Q: How can a nanobody hold on to a patch where oily and aromatic side chains lie among charged ones? It has to cover the former without stranding the latter away from water. The target is ribosomal silencing factor RsfS from the SAR202 cluster.

Target: MLTPVEKGHKLVDIASDLQAEDIVLLDIRDLSAFADYFVILTTTTSRQARALREDMVKKFKDVGVPLSHGEGASDSGWQLLDFGDVVVHLFGEADREFYSLEELWSRAHEVVRVQ

Starting nanobody: EVKLVESGGGLVQPGGSLRLSCAASGSSVSDIIMGWYRQTPGKQRDLVADIIPFGVTLYGDSVKGRFTISRDNTKNTVYLQMNSLKPEDTAVYYCYGYRGKNQRYWGQGTQVTVSS

Predicted structure:
């Protein structure tokens, strides 16, 4: 059984293996009653984003952590995957820069960053 | 242009509750990051709560568990439910909208006073 932080690290690894960029794992336990961790990452094509979403959902289902829900249209530059303890934010390059969530939530503790 | 109007501030006793409202125009509250900051005299504005387009919420350390941010898309309004109020919650509460680094929008603020 994966702990919340282990789920976060697993998602970072999946994202890194599929060549997502600027992957950040944030500890938000002191800021949210909703989730323990955010994973924020950048994809450069919609094909990559779709592949990554499908791989994360499949691999987590295989270990007993089904997706609670997903948000964001397929042509959107910002999609969300809610795995309960951990929430993944998939950004296109433009929306990653525009929203700058890490700057907005700079009080969160950065656990790991993968360029 | 996004325009934000707060309401619901006032005087309340310690342990009491108050609900703030922020009516938005110029953008849907579900399309931008919405939230609340508060400011006491002589201090910088402190984060109270954020809600992102997808409904994920974040809170400042001192209000987590006591305050709840929510959103009503049909009224284009964001709410802050404040429970178990303490004298240290006394501040001017500002609604804000956020669309990125250079696009923050602020309301005029509403005073909340927690005093016996």
């Amino acid at each position: 059984m994966l702990t919340p932080v282990e789920k976060g690290h697993k998602l970072v690894d999946i994202a890194s293996d599929l060549q997502a960029e600027d992957i950040v794992l944030l500890d938000i336990r002191d800021l949210s009653a909703f989730a323990d961790y955010f994973v924020i990452l950048t994809t450069t094509t919609s094909r990559q984003a779709r592949a990554l979403r499908e791989d994360m959902v499949k691999k987590f289902k295989d270990v007993g952590v089904p997706l609670s829900h997903g948000e964001g249209a397929s042509d959107s530059g910002w999609q969300l995957l809610d795995f309960g303890d951990v929430v993944v934010h998939l950004f296109g390059e433009a929306d990653r820069e525009f929203y700058s969530l890490e700057e907005l939530w700079s009080r969160a503790h950065e656990v790991v960053r993968v360029q | 242009e996004v325009k934000l109007v707060e309401s619901g501030g006032g005087l309340v006793q310690p342990g009491g509750s108050l609900r703030l409202s922020c009516a938005a125009s110029g953008s849907s509250v579900s399309d931008i990051i919405m939230g609340w900051y508060r400011q006491t005299p002589g201090k910088q504005r402190d984060l109270v709560a954020d809600i992102i387009p997808f409904g994920v919420t974040l809170y400042g350390d001192s209000v987590k568990g006591r305050f709840t941010i929510s959103r009503d898309n049909t009224k284009n309004t964001v709410y802050l439910q404040m429970n178990s109020l303490k004298p240290e919650d006394t501040a001017v509460y500002y609604c804000y909208g956020y669309r990125g680094k250079n696009q923050r929008y602020w309301g005029q603020g509403t005073q909340v006073t927690v005093s016996s």

A: That takes a match in both shape and polarity. Every structure here, and every gain, loss or tie, is computed rather than measured. Each variant is compared with the reference, the best design so far. Numbering runs sequentially along each chain, not by an antibody scheme, and all mutations are in the binder.

Q: What does K101N+Q103W do in CDR3?

A: Binder K101 rests against target E103, and binder Q103 grazes target F98. The variant ranks lower than the start. It has no reliable docked structure, so contacts cannot explain why.

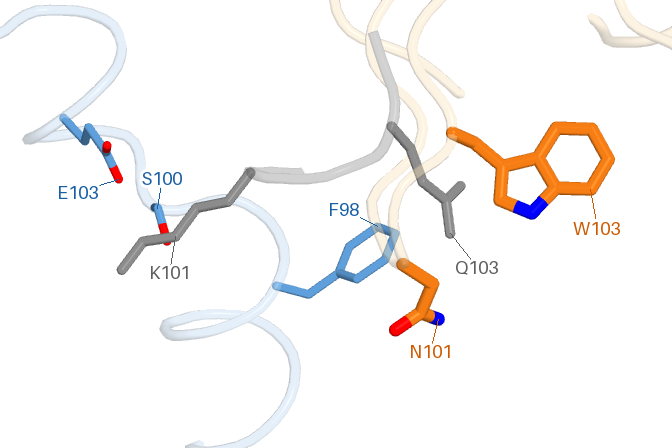
K101N+Q103W overlaid on the earlier pose, with old side chains gray, new ones orange, and target F98, S100 and E103 blue. Dashes in these pictures mark polar contacts in a single prediction; the discussion ignores those that don't recur across predictions.

Q: And F54Y+L58F in CDR2?

A: Binder F54 lies against target E71, G72, W78 and L80, and binder L58 against target I28, L31, S32, F38 and W105. Predicted affinity falls. The placement is uncertain, but either enlargement might crowd its patch.

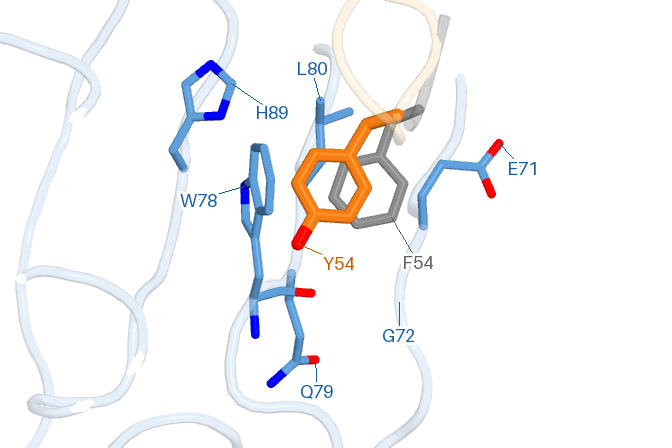
F54Y overlaid on the earlier pose, near target E71, W78 and L80.

Q: What about R99I?

A: Binder R99, in CDR3, leans on target F98. This variant ranks higher and becomes the reference. Isoleucine only brushes that ring, and binder V56 loses target F34, so the contacts leave the gain unexplained.

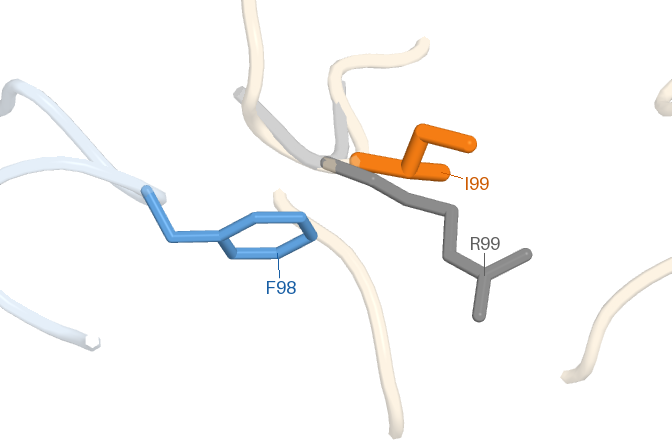
R99I beside target F98.

Q: How does I52V+F54L fare?

A: Binder I52, in CDR2, touches target W78 and W105, sharing the former with binder F54. The pair is predicted to weaken binding greatly. No dependable pose emerges, and the two effects cannot be separated.

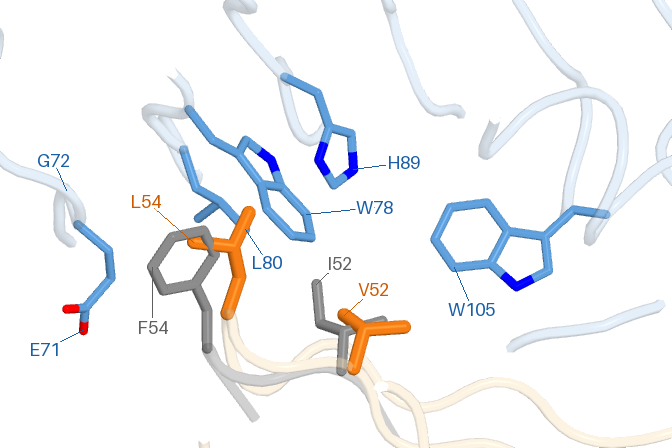
I52V+F54L overlaid on the earlier pose, near target W78, L80 and W105.

Q: And S28T+F54L?

A: Binder S28, in CDR1, has no steady partner, while F54 covers the patch around target W78. The variant ranks far lower, without a settled pose. Suspicion falls on the shared F54L in this background, though neither pair isolates it.

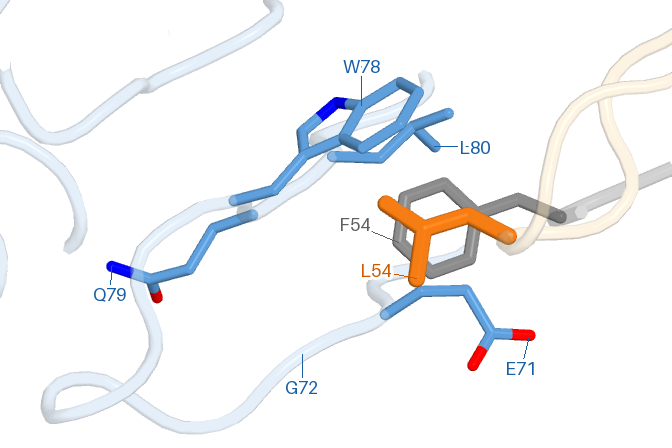
F54L with target E71, W78 and L80.

Q: What happens with L58W+Y98W?

A: Binder L58 sits among target L31, S32, F38 and W105. Binder Y98, in CDR3, touches target Y99 and L104 and hydrogen-bonds to the former's backbone. The change is predicted to be strongly deleterious. The geometry is unresolved, but two tryptophans may be too bulky.

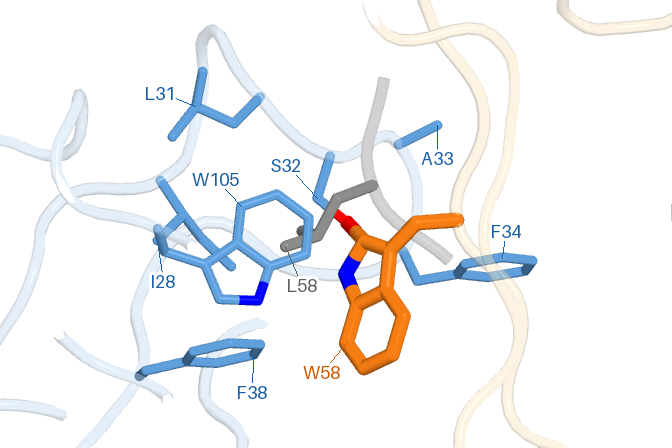
L58W among target L31, F38 and W105.

Q: And L58V+Y98T at the same positions?

A: It replaces the same packed leucine and hydrogen-bonded tyrosine. Predicted affinity falls sharply. No trustworthy arrangement appears; the shorter, beta-branched side chains may fail to reach their partners.

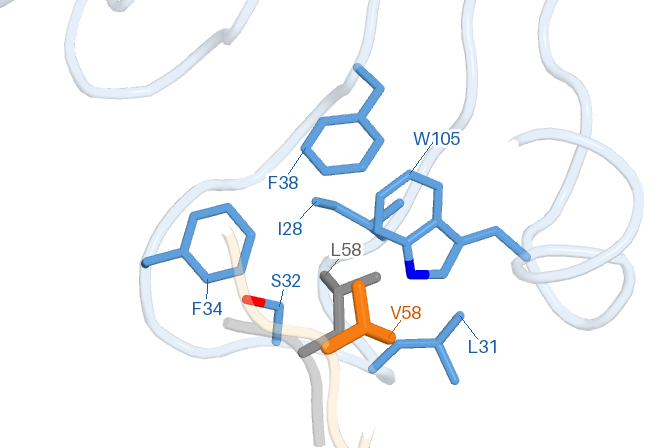
L58V among target L31, F38 and W105.

Q: What does T57I do alone?

A: Binder T57, in CDR2, only skims target S32 and F34. The mutation is predicted to destabilize the complex. With the new pose uncertain, such light contacts offer no clear reason.

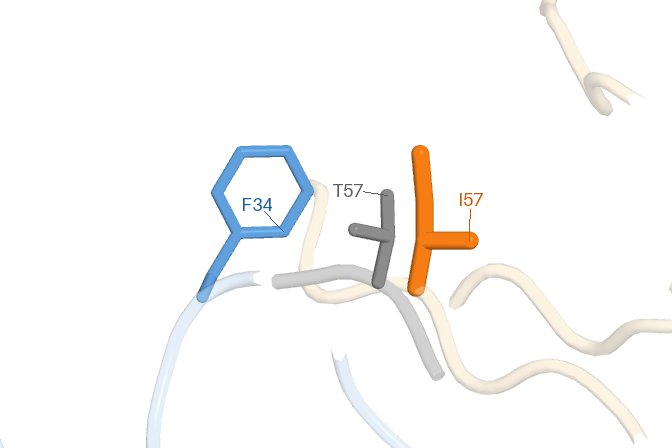
T57I beside target F34.

Q: How about I52V+Y98R?

A: Binder I52 meets target W78 and W105, while binder Y98 bonds to the backbone of target Y99 and touches target L104. The pair is predicted to be beneficial and joins R99I in the reference. Valine keeps both tryptophans, and arginine keeps the hydrogen bond without the ring's packing.

Elsewhere, binder D50, V56 and K64 gain contact with target L104, W105 and D30, respectively, and binder D61 is no longer close to target D30. Better seating and less charge repulsion may contribute, but neither mutation can take sole credit.

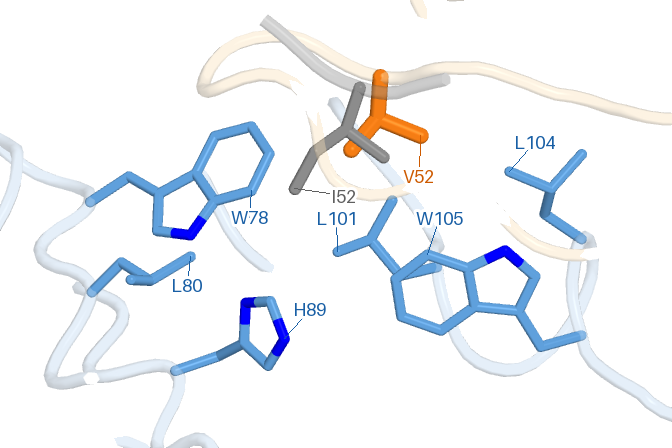
I52V with target W78, L104 and W105.

Q: What comes of I33M+P53I?

A: Binder I33, in CDR1, touches target L104, and binder P53 rests on target W78. The variant ranks far below the new reference. Its placement is unclear; losing proline could loosen CDR2, or methionine could fit poorly.

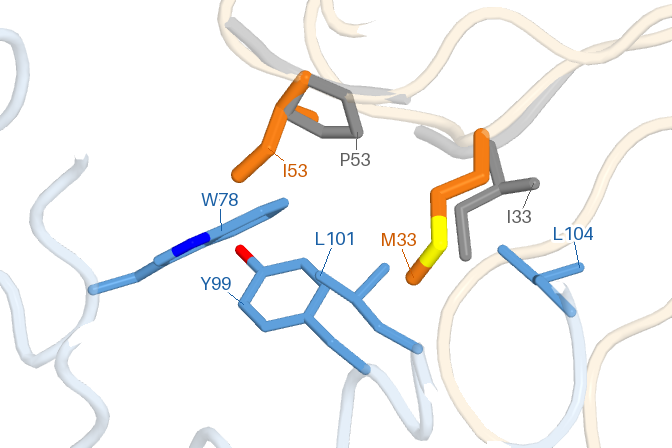
I33M+P53I with target W78, Y99 and L104.

Q: And F54G?

A: This removes the ring lying against target E71, G72, W78 and L80. Binding is predicted to weaken greatly. No convincing pose remains, plausibly because glycine leaves the patch bare and makes the loop floppier.

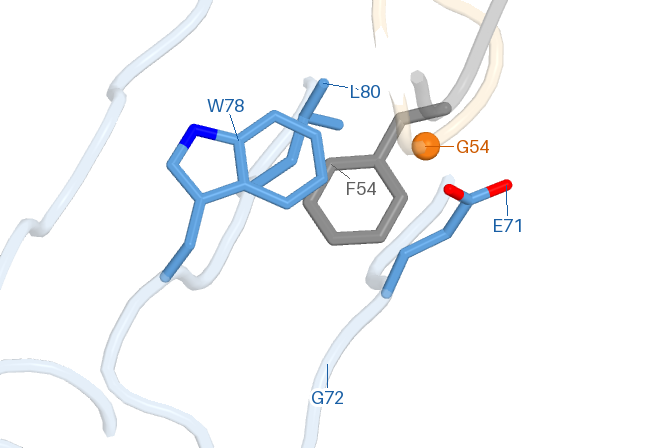
F54G with target E71, G72, W78 and L80.

Q: What about I33V+V52Y?

A: Binder I33 contacts target L104, and binder V52 contacts target W78 and W105. The pair is predicted to destabilize the complex severely. The structure is uncertain, but tyrosine may crowd the tryptophans, or trimming isoleucine may cost packing.

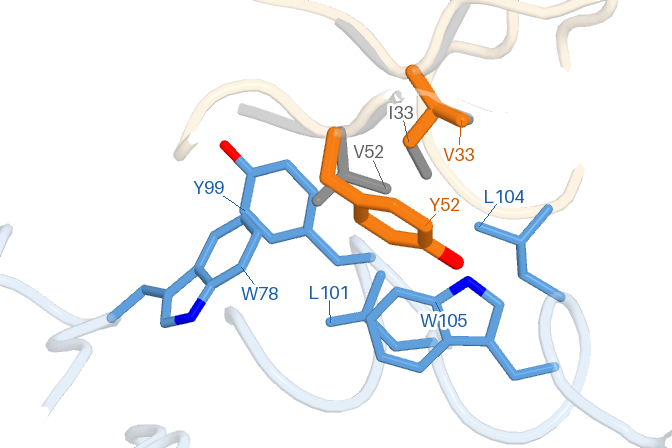
I33V+V52Y overlaid on the earlier pose, near target W78, L104 and W105.

Q: How does F54L+I99Y do?

A: Binder F54 still covers the patch around target W78, and binder I99 hardly reaches target F98. Predicted affinity rises, and both mutations enter the reference. Leucine keeps target E71, W78 and L80 and trades G72 for Q79, while the new tyrosine settles against target F98. That aromatic contact may help. Since F54L also appears in two much poorer variants, its effect may depend on the surrounding sequence.

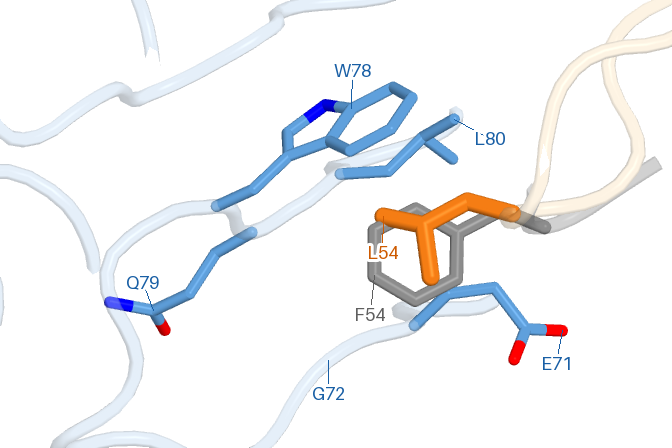
F54L with target E71, W78, Q79 and L80.

Q: And Y59P?

A: Binder Y59, in CDR2, forms a main-chain hydrogen bond with the backbone of target L31. The mutation is predicted to be highly deleterious. There is no firm pose, but proline lacks an amide hydrogen and restricts the backbone, which could disrupt this pairing.

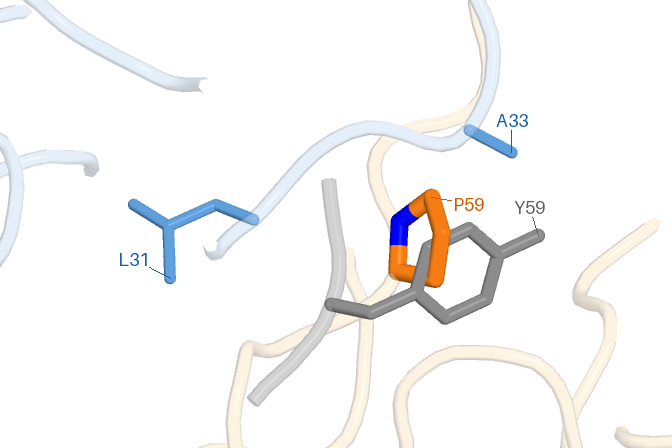
Y59P overlaid on the earlier pose, near target L31 and A33.

Q: What does V52T+Y99S do?

A: Binder V52 touches target W78, and binder Y99 touches target F98. The variant ranks far lower and cannot be placed reliably. A hydroxyl in an oily spot, the missing ring, or both could be responsible.

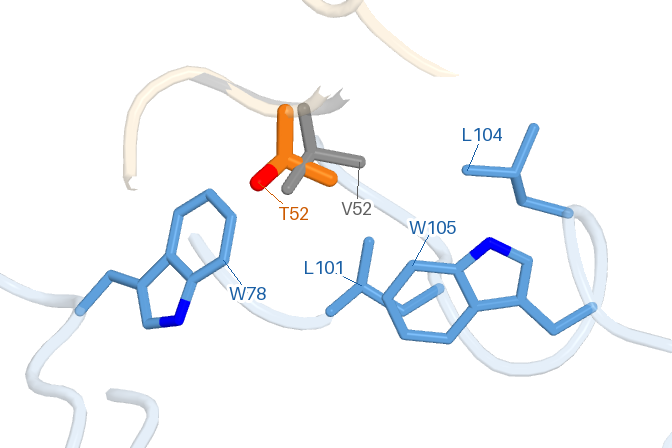
V52T with target W78, L101 and W105.

Q: How about T57I+L58F?

A: Binder T57 grazes target S32 and F34, while binder L58 nestles among target I28, L31, S32, F38 and W105. Predicted affinity falls steeply. Isoleucine now leans on target F34, but phenylalanine loses target S32 and F38, and binder D50 loses its hydrogen bond to target W105. The larger ring may shift how the binder sits.

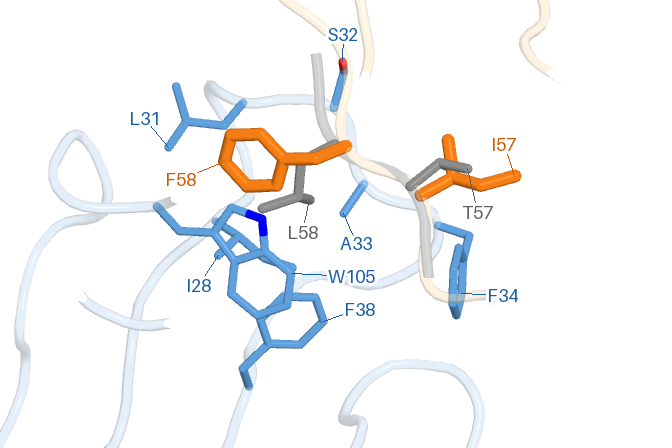
T57I+L58F with target L31, F34, F38 and W105.

Q: And K101R?

A: Binder K101 now forms a salt bridge with target E97 and a backbone hydrogen bond with target F98. The swap is predicted to be neutral, so lysine stays. Arginine keeps both interactions, suggesting that either positive side chain serves.

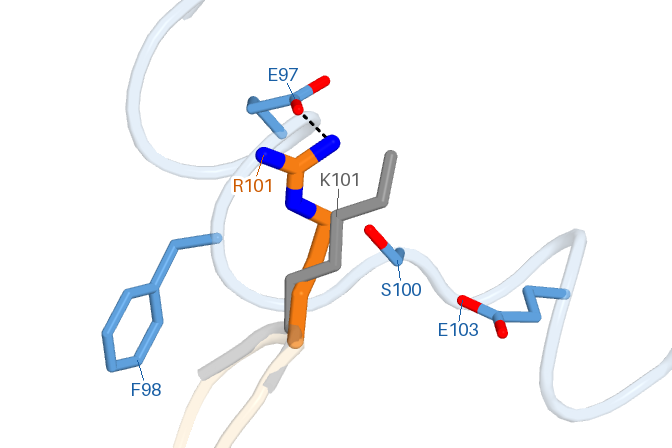
K101R with target E97 and F98.

Q: What happens with I33L?

A: Binder I33 rests on target L104. The variant ranks far lower. Leucine keeps that contact, yet binder D50 loses its bond to target W105, and binder L58 loses target I28. Moving one branch point may disturb packing across the interface.

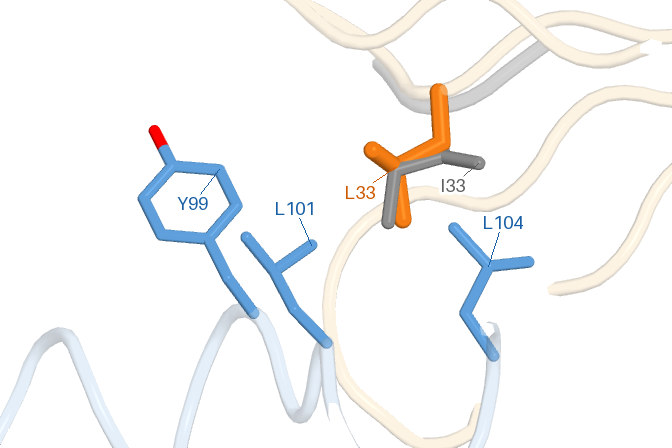
I33L with target Y99, L101 and L104.

Q: Which design ranks highest overall?

A: The one carrying I52V+F54L+Y98R+R99Y. It ranks far above the start, and its interface is predicted with moderate confidence.

Final nanobody: EVKLVESGGGLVQPGGSLRLSCAASGSSVSDIIMGWYRQTPGKQRDLVADIVPLGVTLYGDSVKGRFTISRDNTKNTVYLQMNSLKPEDTAVYYCYGRYGKNQRYWGQGTQVTVSS

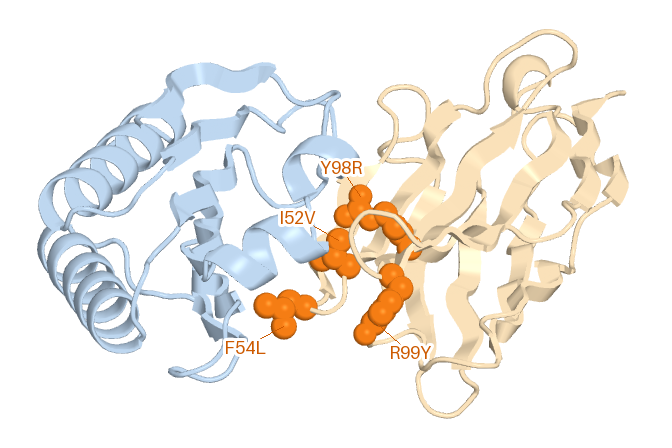
The final complex, with the target pale blue, the binder pale orange and side chains that differ from the start as orange spheres.

Q: So what does this target want from a binder?

A: The predictions favor closely fitted hydrophobic side chains, mostly from CDR2. Binder V52, P53 and L54 gather around target W78, binder V56 and L58 cover target F38 and W105, and binder I33 meets target L104. In CDR3, they favor tyrosine at 99 against target F98, at least alongside binder L54, and a positive residue at 101 facing target E97.

Hydrogen bonds complete the modelled fit. Binder D50 bonds to target W105, while the target's backbone takes binder Y59 at L31, binder K64 at R29 and S32, and binder R98 at Y99.

The predictions disfavor leucine at binder position 33, glycine at 54, isoleucine at 57 and proline at 59. Variants that replace binder L58 or P53, or put tyrosine or threonine at 52, also rank lower, though that evidence comes only from paired mutations.